# Shaping a minibinder against ribosomal protein S13

The target is the 30S ribosomal protein S13 from Actinomycetota, a component of the small subunit of the bacterial ribosome.

Target sequence: MADTNPQLNLTPEQRQAALAKAAEVRRARKEMLDAVAAGTLSLAEVFDRDDDVAKRTKVKRLLMALPGVGKVRCQSLMEVAGIPENRRVGGLGKNQKAQLLDLTA

Starting binder, 94 residues: SKKKENLKILADFYAIIDKLDKQKDPKKAKKYKKKYLKDIKKLIKKAMKNASKKLRKLLRKFLREYRKFVKSKSNNGSDDLFDLISEMLDEVEQ

The predicted pose of the binder on its target:
């Protein structure tokens, strides 16, 4: 049943839907990042995705999934590309994406 | 059970943040953020009764981030809250 007021009053169905959605997002993000780590999904491919899982992932977390990119290298990549520490993939500009692709090639 | 109760609380957090994330009207979004703060504090207090040390730390961080979200003009704060809910779910389901 749809909630028609701002007061918190969830039905059991709304709670189950919320938990199911949260679990789906967690699994999808893990799957994406595992594929990046395995080399089966490229950084360019992630940048081209329009789904919320890709767009809402922190750039830091995505870069650190890449082989050979730890905390120090990730910080360096983001500094060179002019990307704030808390930036998410969906908030990257065209030039920032291009620069990350060049730096990680 | 205590795990079931905490899962219900985390579901309520998710539903609140999801509603706020989907609210297009900035005036309504700000109004609802303020209204839900009372509900968030009540739910956190309830969860603290049965929370592990790590979960209590995450709950405190969630409240801090939610308060920032209430004051923020940016819509980016909801993503940080979703991330924290995910961490709390991992802790409870463990």
């Amino acid at each position: 049943m749809a909630d028609t007021n701002p007061q918190l009053n969830l039905t059991p169905e709304q709670r189950q839907a919320a938990l199911a959605k949260a679990a789906e997002v967690r699994r999808a993000r893990k799957e994406m990042l595992d594929a990046v780590a395995a080399g089966t999904l490229s950084l360019a491919e992630v940048f081209d995705r329009d789904d919320d899982v890709a767009k809402r992932t922190k750039v830091k977390r995505l870069l650190m999934a890449l082989p050979g990119v730890g905390k120090v290298r990730c910080q360096s990549l983001m500094e060179v590309a002019g990307i704030p520490e808390n930036r998410r993939v969906g908030g990257l500009g065209k030039n920032q994406k291009a620069q990350l692709l060049d730096l990680t090639a | 059970s205590k795990k079931k109760e905490n899962l219900k609380i985390l579901a309520d957090f998710y539903a609140i943040i999801d509603k706020l994330d989907k609210q297009k009207d900035p005036k309504k979004a700000k109004k609802y953020k303020k209204k839900y703060l009372k509900d968030i504090k009540k739910l956190i207090k309830k969860a603290m009764k049965n929370a592990s040390k790590k979960l209590r730390k995450l709950l405190r961080k969630f409240l801090r981030e939610y308060r920032k979200f209430v004051k923020s003009k940016s819509n980016n704060g909801s993503d940080d809250l979703f991330d924290l809910i995910s961490e709390m779910l991992d802790e409870v389901e463990q």

The site includes a loop near the target's N terminus (Pro6, Leu8, Leu10), a helical stretch from Arg15 to Arg29, and the basic residues Arg56, Lys58 and Arg88. The binder faces it with helices 1, 2 and 4.

Every structure and outcome here comes from computation, with nothing measured in an assay. Each variant changes the binder and is compared with the reference, the best design up to that point.

## 1. Positions 67 and 76

Q: What happens with lysine in place of Arg67 and aspartate in place of Asn76?

A: Computed binding goes down. Position 67 makes no lasting contact with the target either way, while Asp76 gains only a glancing touch on target Lys58. These contacts do not explain the loss. The starting design remains the reference.

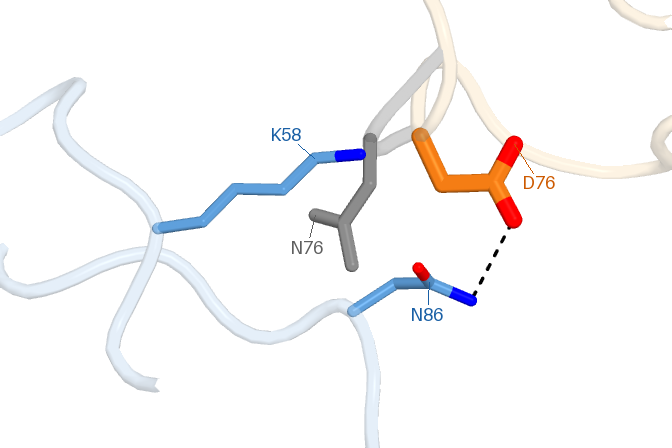
Aspartate in place of Asn76 near target Lys58 and Asn86, with the old binder overlaid on the new pose: old side chain gray, new one orange, target residues blue. In every panel, a dashed line is a polar contact in that particular model; the text goes by what most predictions agree on, which may be fewer bonds.

## 2. Positions 7, 19 and 79

Q: How does the binder fare with methionine in place of Leu7, glutamate in place of Lys19 and glutamate in place of Asp79?

A: Computed binding drops, and the changes are discarded. Met7 sits more closely against target Leu19, and position 19 stays out of contact. Asp79 forms salt bridges with target Arg56 and Arg88, whereas the longer Glu79 keeps only the one to Arg56. That may be the cost, though it is not isolated.

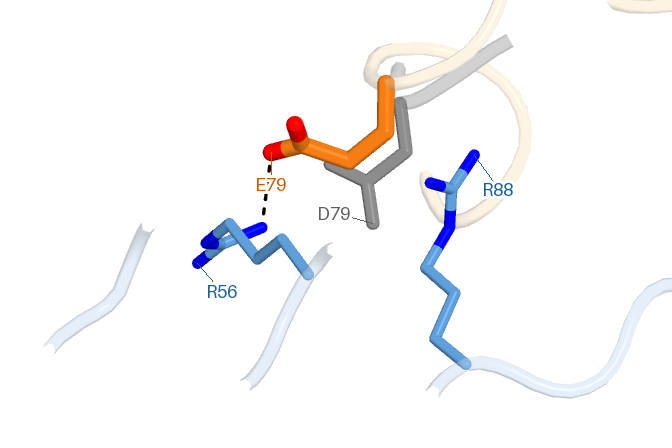
Glutamate in place of Asp79, with target Arg56 and Arg88.

## 3. Position 80

Q: What does tyrosine in place of Asp80 do?

A: Computed binding falls sharply, so the reference stands. Asp80, on helix 4, pairs with target Lys58 and Arg88. With tyrosine, the binder can no longer be placed reliably. A bulky, neutral ring is probably a poor substitute for a carboxylate beside these positive charges.

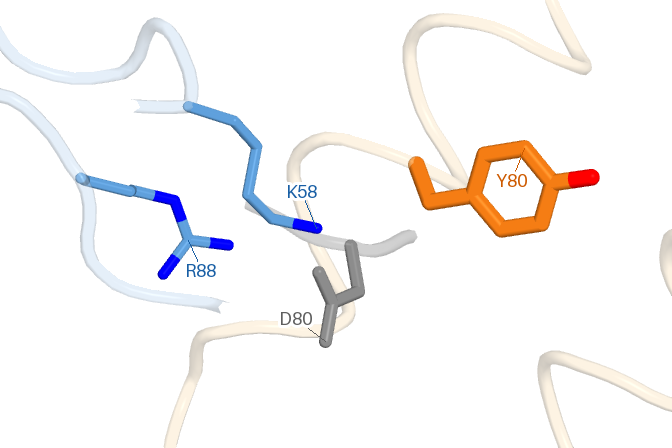
Tyrosine in place of Asp80, with target Lys58 and Arg88.

## 4. Position 15

Q: And asparagine in place of Ala15?

A: This lowers computed binding and is not kept. Both side chains rest against target Leu10, but the pose shifts. Helix 4 gains salt bridges to target Arg29 and Arg61, while those from binder Asp83 to target Arg88 and binder Glu93 to target Arg26 disappear. A polar amide may sit awkwardly against leucine.

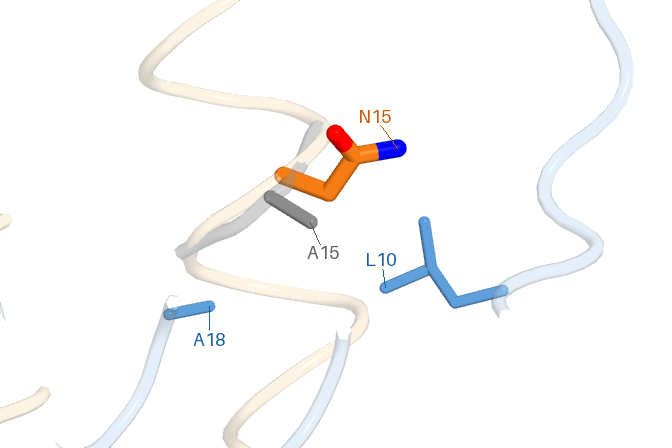
Asparagine in place of Ala15, with target Leu10 and Ala18.

## 5. Positions 32, 35 and 83

Q: What comes of glutamate in place of Tyr32, proline in place of Lys35 and valine in place of Asp83?

A: Computed binding goes down steeply, and all three are dropped. In the reference, Tyr32 and Lys35 lie against target Pro6, and Asp83 pairs with target Arg88. The variant has no dependable pose. Losing a ring, putting proline in helix 2 and removing an acid could each contribute.

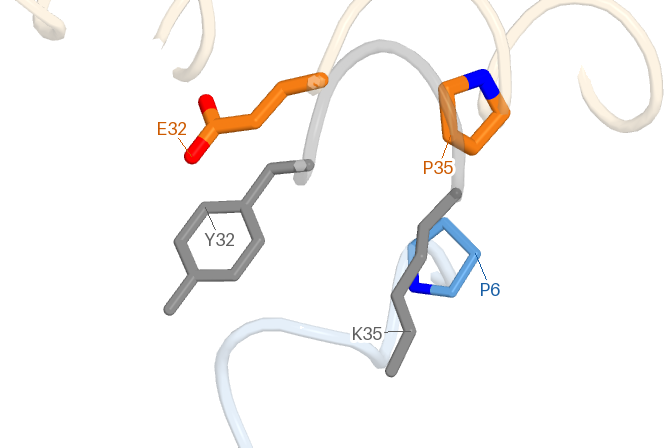
Glutamate in place of Tyr32 and proline in place of Lys35, with target Pro6.

## 6. Positions 12, 35 and 43

Q: What about alanine in place of Asp12, arginine in place of Lys35 and phenylalanine in place of Leu43?

A: Computed binding declines, leaving the reference as it is. Ala12 gives up aspartate's salt bridge to target Arg15 and its contact with target Leu10. Phe43 leans more firmly on target Leu8, but the pose moves, and binder positions 32, 35 and 36 all lose their packing against target Pro6. The lost bridge is one plausible cause among several.

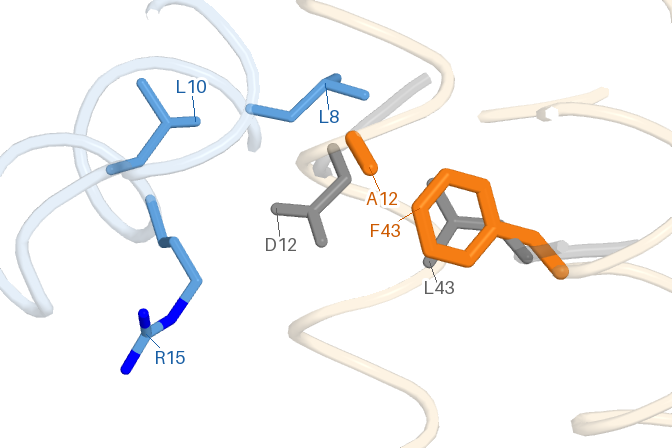
Alanine in place of Asp12 and phenylalanine in place of Leu43, with target Leu8, Leu10 and Arg15.

## 7. Position 86

Q: What is the effect of alanine in place of Ser86?

A: Down goes computed binding, and serine stays. Either residue touches target Arg26 from helix 4, but the variant loses the salt bridge between binder Asp83 and target Arg88. Why removing a hydroxyl should do that is unclear.

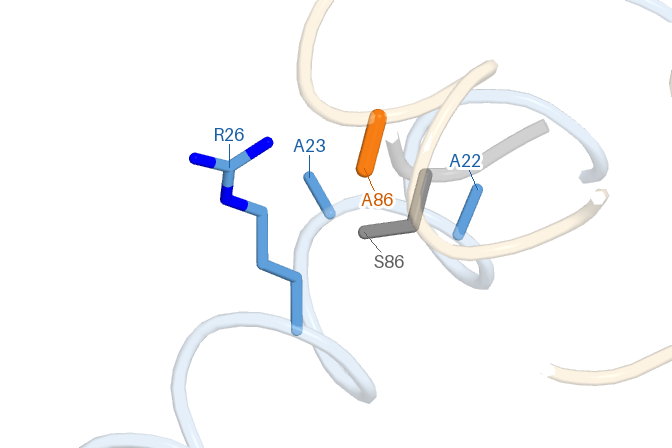
Alanine in place of Ser86, with target Ala22, Ala23 and Arg26.

## 8. Positions 8 and 18

Q: What follows from alanine in place of Lys8 and glutamate in place of Asp18?

A: Computed binding goes up, and this variant becomes the reference. Ala8 keeps the contact with target Arg15 without setting a positive charge beside it. Glu18, one carbon longer than aspartate, forms a salt bridge to target Lys21 where there was no stable contact. Either change on helix 1, or both, may be responsible.

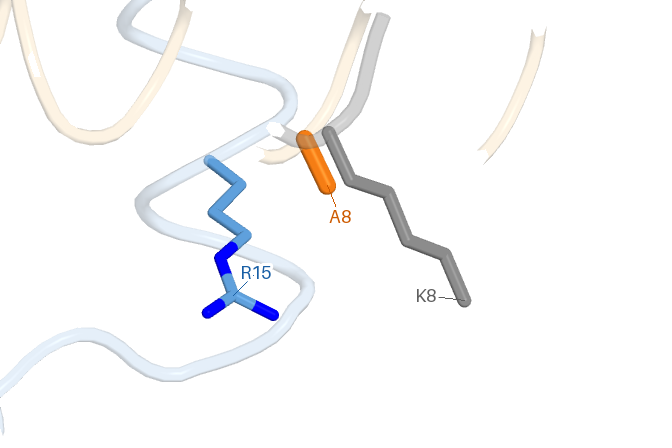
Alanine in place of Lys8, with target Arg15.

## 9. Positions 39 and 86

Q: How do isoleucine in place of Asp39 and asparagine in place of Ser86 compare?

A: Computed binding holds about level, so neither is adopted. Asp39 grazes target Asn5 and Leu8, and Ile39 only grazes Pro6 and Leu8. Asn86 meets target Arg26 as serine does. Neither new side chain appears to add much.

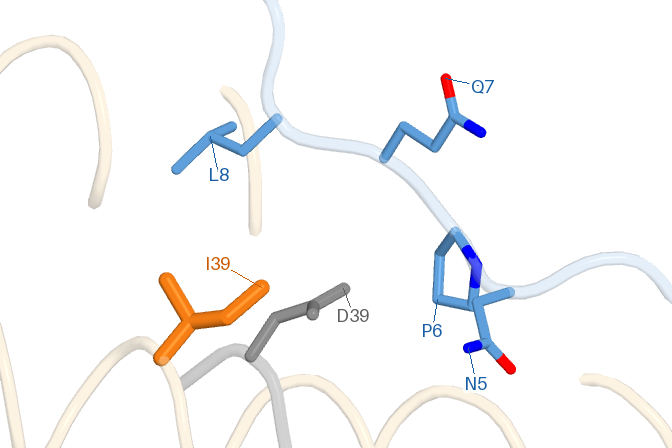
Isoleucine in place of Asp39, with target Asn5, Pro6, Gln7 and Leu8.

## 10. Positions 7 and 18

Q: What happens with alanine in place of Leu7 and glutamine in place of Glu18?

A: The pair sends computed binding down and is set aside. Position 7 only brushes target Leu19 in either form. Gln18 has glutamate's length without its charge, and the salt bridge to target Lys21 gives way to a faint touch on target Ala18. This suggests the charge matters, although position 7 may share the blame.

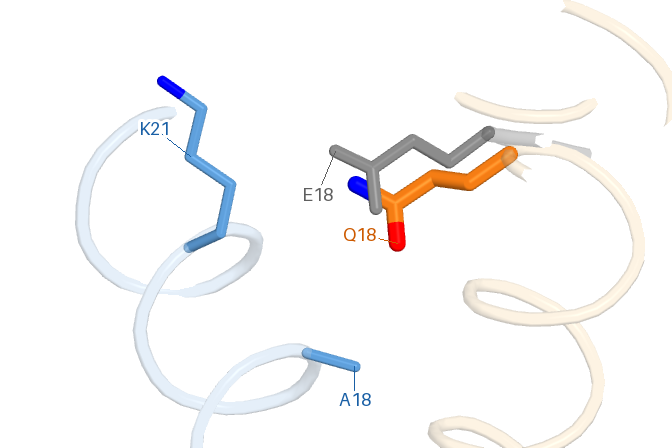
Glutamine in place of Glu18, with target Ala18 and Lys21.

## 11. Position 19

Q: What does arginine in place of Lys19 do?

A: Computed binding rises, and Arg19 joins the reference. Lysine has no consistent partner here, whereas arginine hydrogen-bonds to the backbone of target Gln7. The charge is unchanged, so the gain probably reflects the reach and hydrogen-bond donors of the guanidinium group.

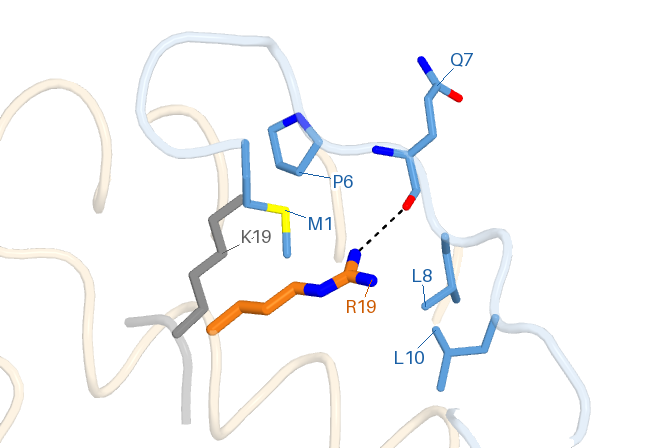
Arginine in place of Lys19, with target Met1, Pro6, Gln7, Leu8 and Leu10.

## 12. Positions 15, 31 and 86

Q: What comes of threonine in place of Ala15, arginine in place of Lys31 and phenylalanine in place of Ser86?

A: Computed binding goes up by a wide margin, and all three carry forward. Thr15 keeps the contact with target Leu10, and position 31 remains off the interface. Where serine meets only target Arg26, Phe86 also spreads over Ala22 and Val25. Binder Asp83 gains a salt bridge to target Arg29. Covering that nonpolar patch is a likely contributor, but no variant tests it alone.

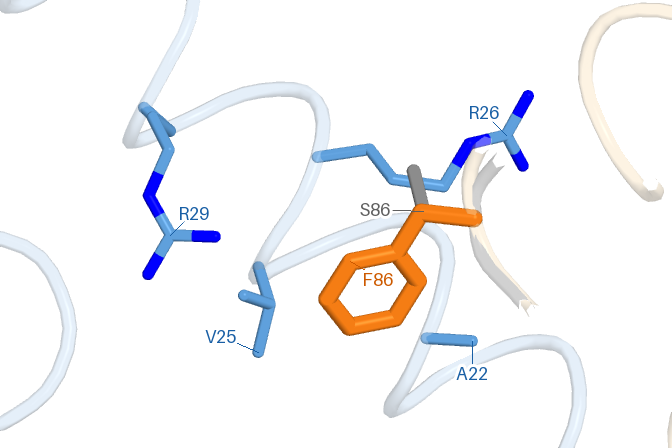
Phenylalanine in place of Ser86, with target Ala22, Val25, Arg26 and Arg29.

## 13. Position 35

Q: And glutamine in place of Lys35?

A: Computed binding hardly moves, and lysine is retained. Gln35 trades packing against target Pro6 for a hydrogen bond to target Asn5, while binder Tyr32 gains one to the backbone of target Thr4. The exchange seems roughly even.

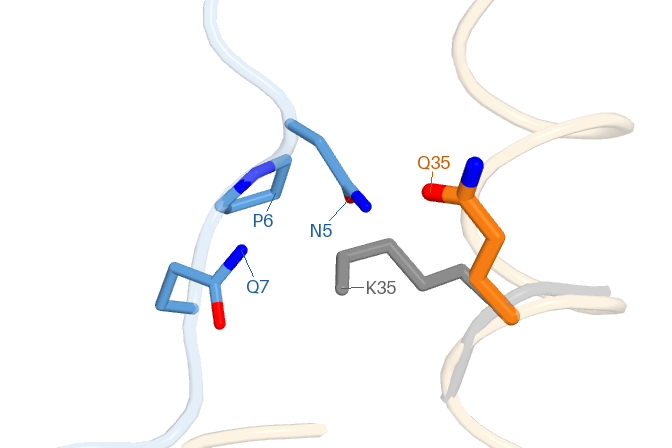
Glutamine in place of Lys35, with target Asn5, Pro6 and Gln7.

## 14. Position 86

Q: How does tyrosine in place of Phe86 fare?

A: Computed binding is essentially unchanged, so phenylalanine stays. Both rings cover target Ala22, Val25 and Arg26. The ring appears to do the work, with the hydroxyl tolerated.

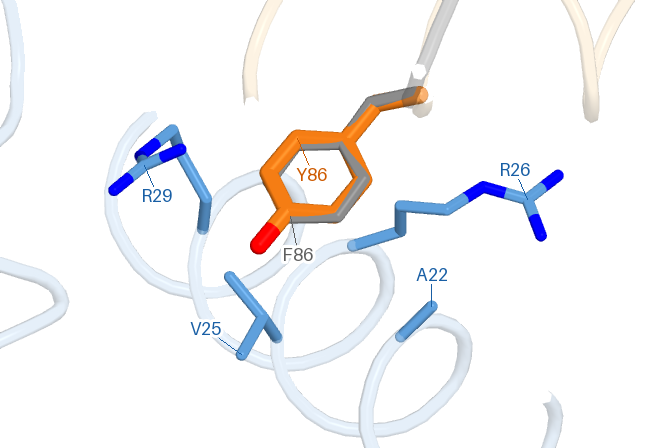
Tyrosine in place of Phe86, with target Ala22, Val25, Arg26 and Arg29.

## 15. Position 43

Q: What is the effect of proline in place of Leu43?

A: Computed binding stays about the same, and the reference is kept. Leucine's light touch on target Leu8 disappears. Elsewhere, binder Asn76 gains a hydrogen bond to the target backbone, while links to target Asp3 and Arg88 are lost. Position 43 seems peripheral, though proline could still destabilize helix 2.

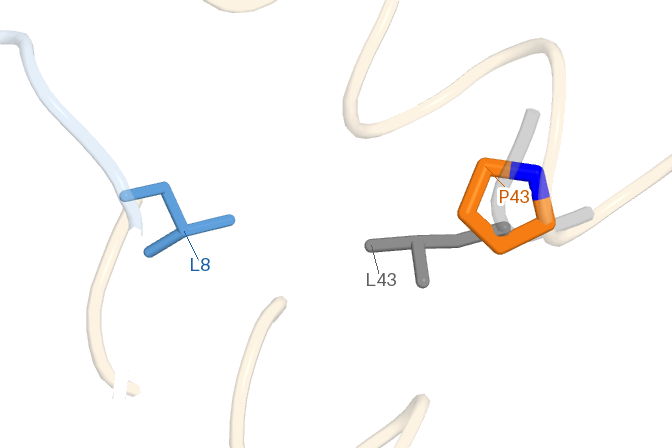
Proline in place of Leu43, with target Leu8.

## 16. Positions 11 and 39

Q: What happens with arginine in place of Ala11 and histidine in place of Asp39?

A: Computed binding plunges, and both are rejected. Position 11 still meets target Arg15 and Leu19, and position 39 still meets target Leu8. However, binder Ala8 loses its contact with Arg15, and binder Asp12 no longer rests on Leu8. A long, positive side chain beside Arg15 may crowd and repel it, though His39 cannot be ruled out.

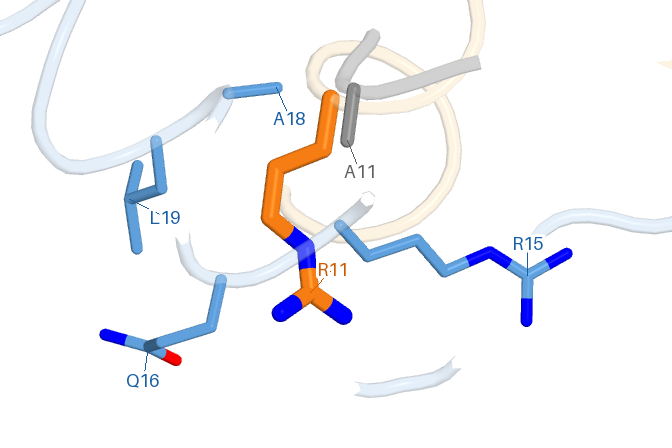
Arginine in place of Ala11, with target Arg15, Gln16, Ala18 and Leu19.

## What this target wants

The best design is variant 12, which differs from the start at Ala8, Thr15, Glu18, Arg19, Arg31 and Phe86. Its computed binding is far higher, and its interface is predicted with confidence.

Final sequence: SKKKENLAILADFYTIIERLDKQKDPKKAKRYKKKYLKDIKKLIKKAMKNASKKLRKLLRKFLREYRKFVKSKSNNGSDDLFDLIFEMLDEVEQ

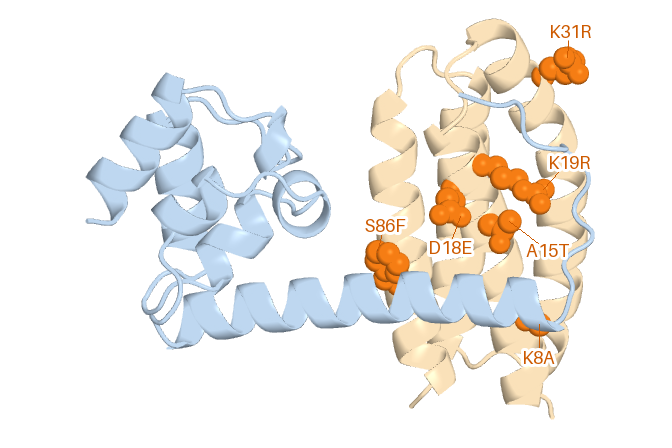
The final complex, with the target pale blue, the binder pale orange and side chains that differ from the start as orange spheres.

The predictions favor acids facing this basic target. On binder helix 4, Asp79, Asp80 and Asp83 together engage target Arg56, Arg88 and Arg29, while Asp90 and Glu93 pair with target Arg26. On helix 1, Asp12, Glu18 and Asp21 meet target Arg15, Lys21 and Arg56 respectively.

They also favor an aromatic ring at binder position 86, over target Ala22 and Val25, and arginine at 19, reaching the backbone of target Gln7. The best design has alanines at 8 and 11 beside target Arg15, threonine at 15 against target Leu10, and tyrosines at 32 and 36 against target Pro6.

The predictions argue against tyrosine at binder position 80, asparagine at 15 and alanine at 86. More tentatively, because these changes come in combinations, they discourage removing the acids at 12, 18 or 83, lengthening Asp79, disrupting helix 2 near target Pro6, or placing a large positive residue at 11.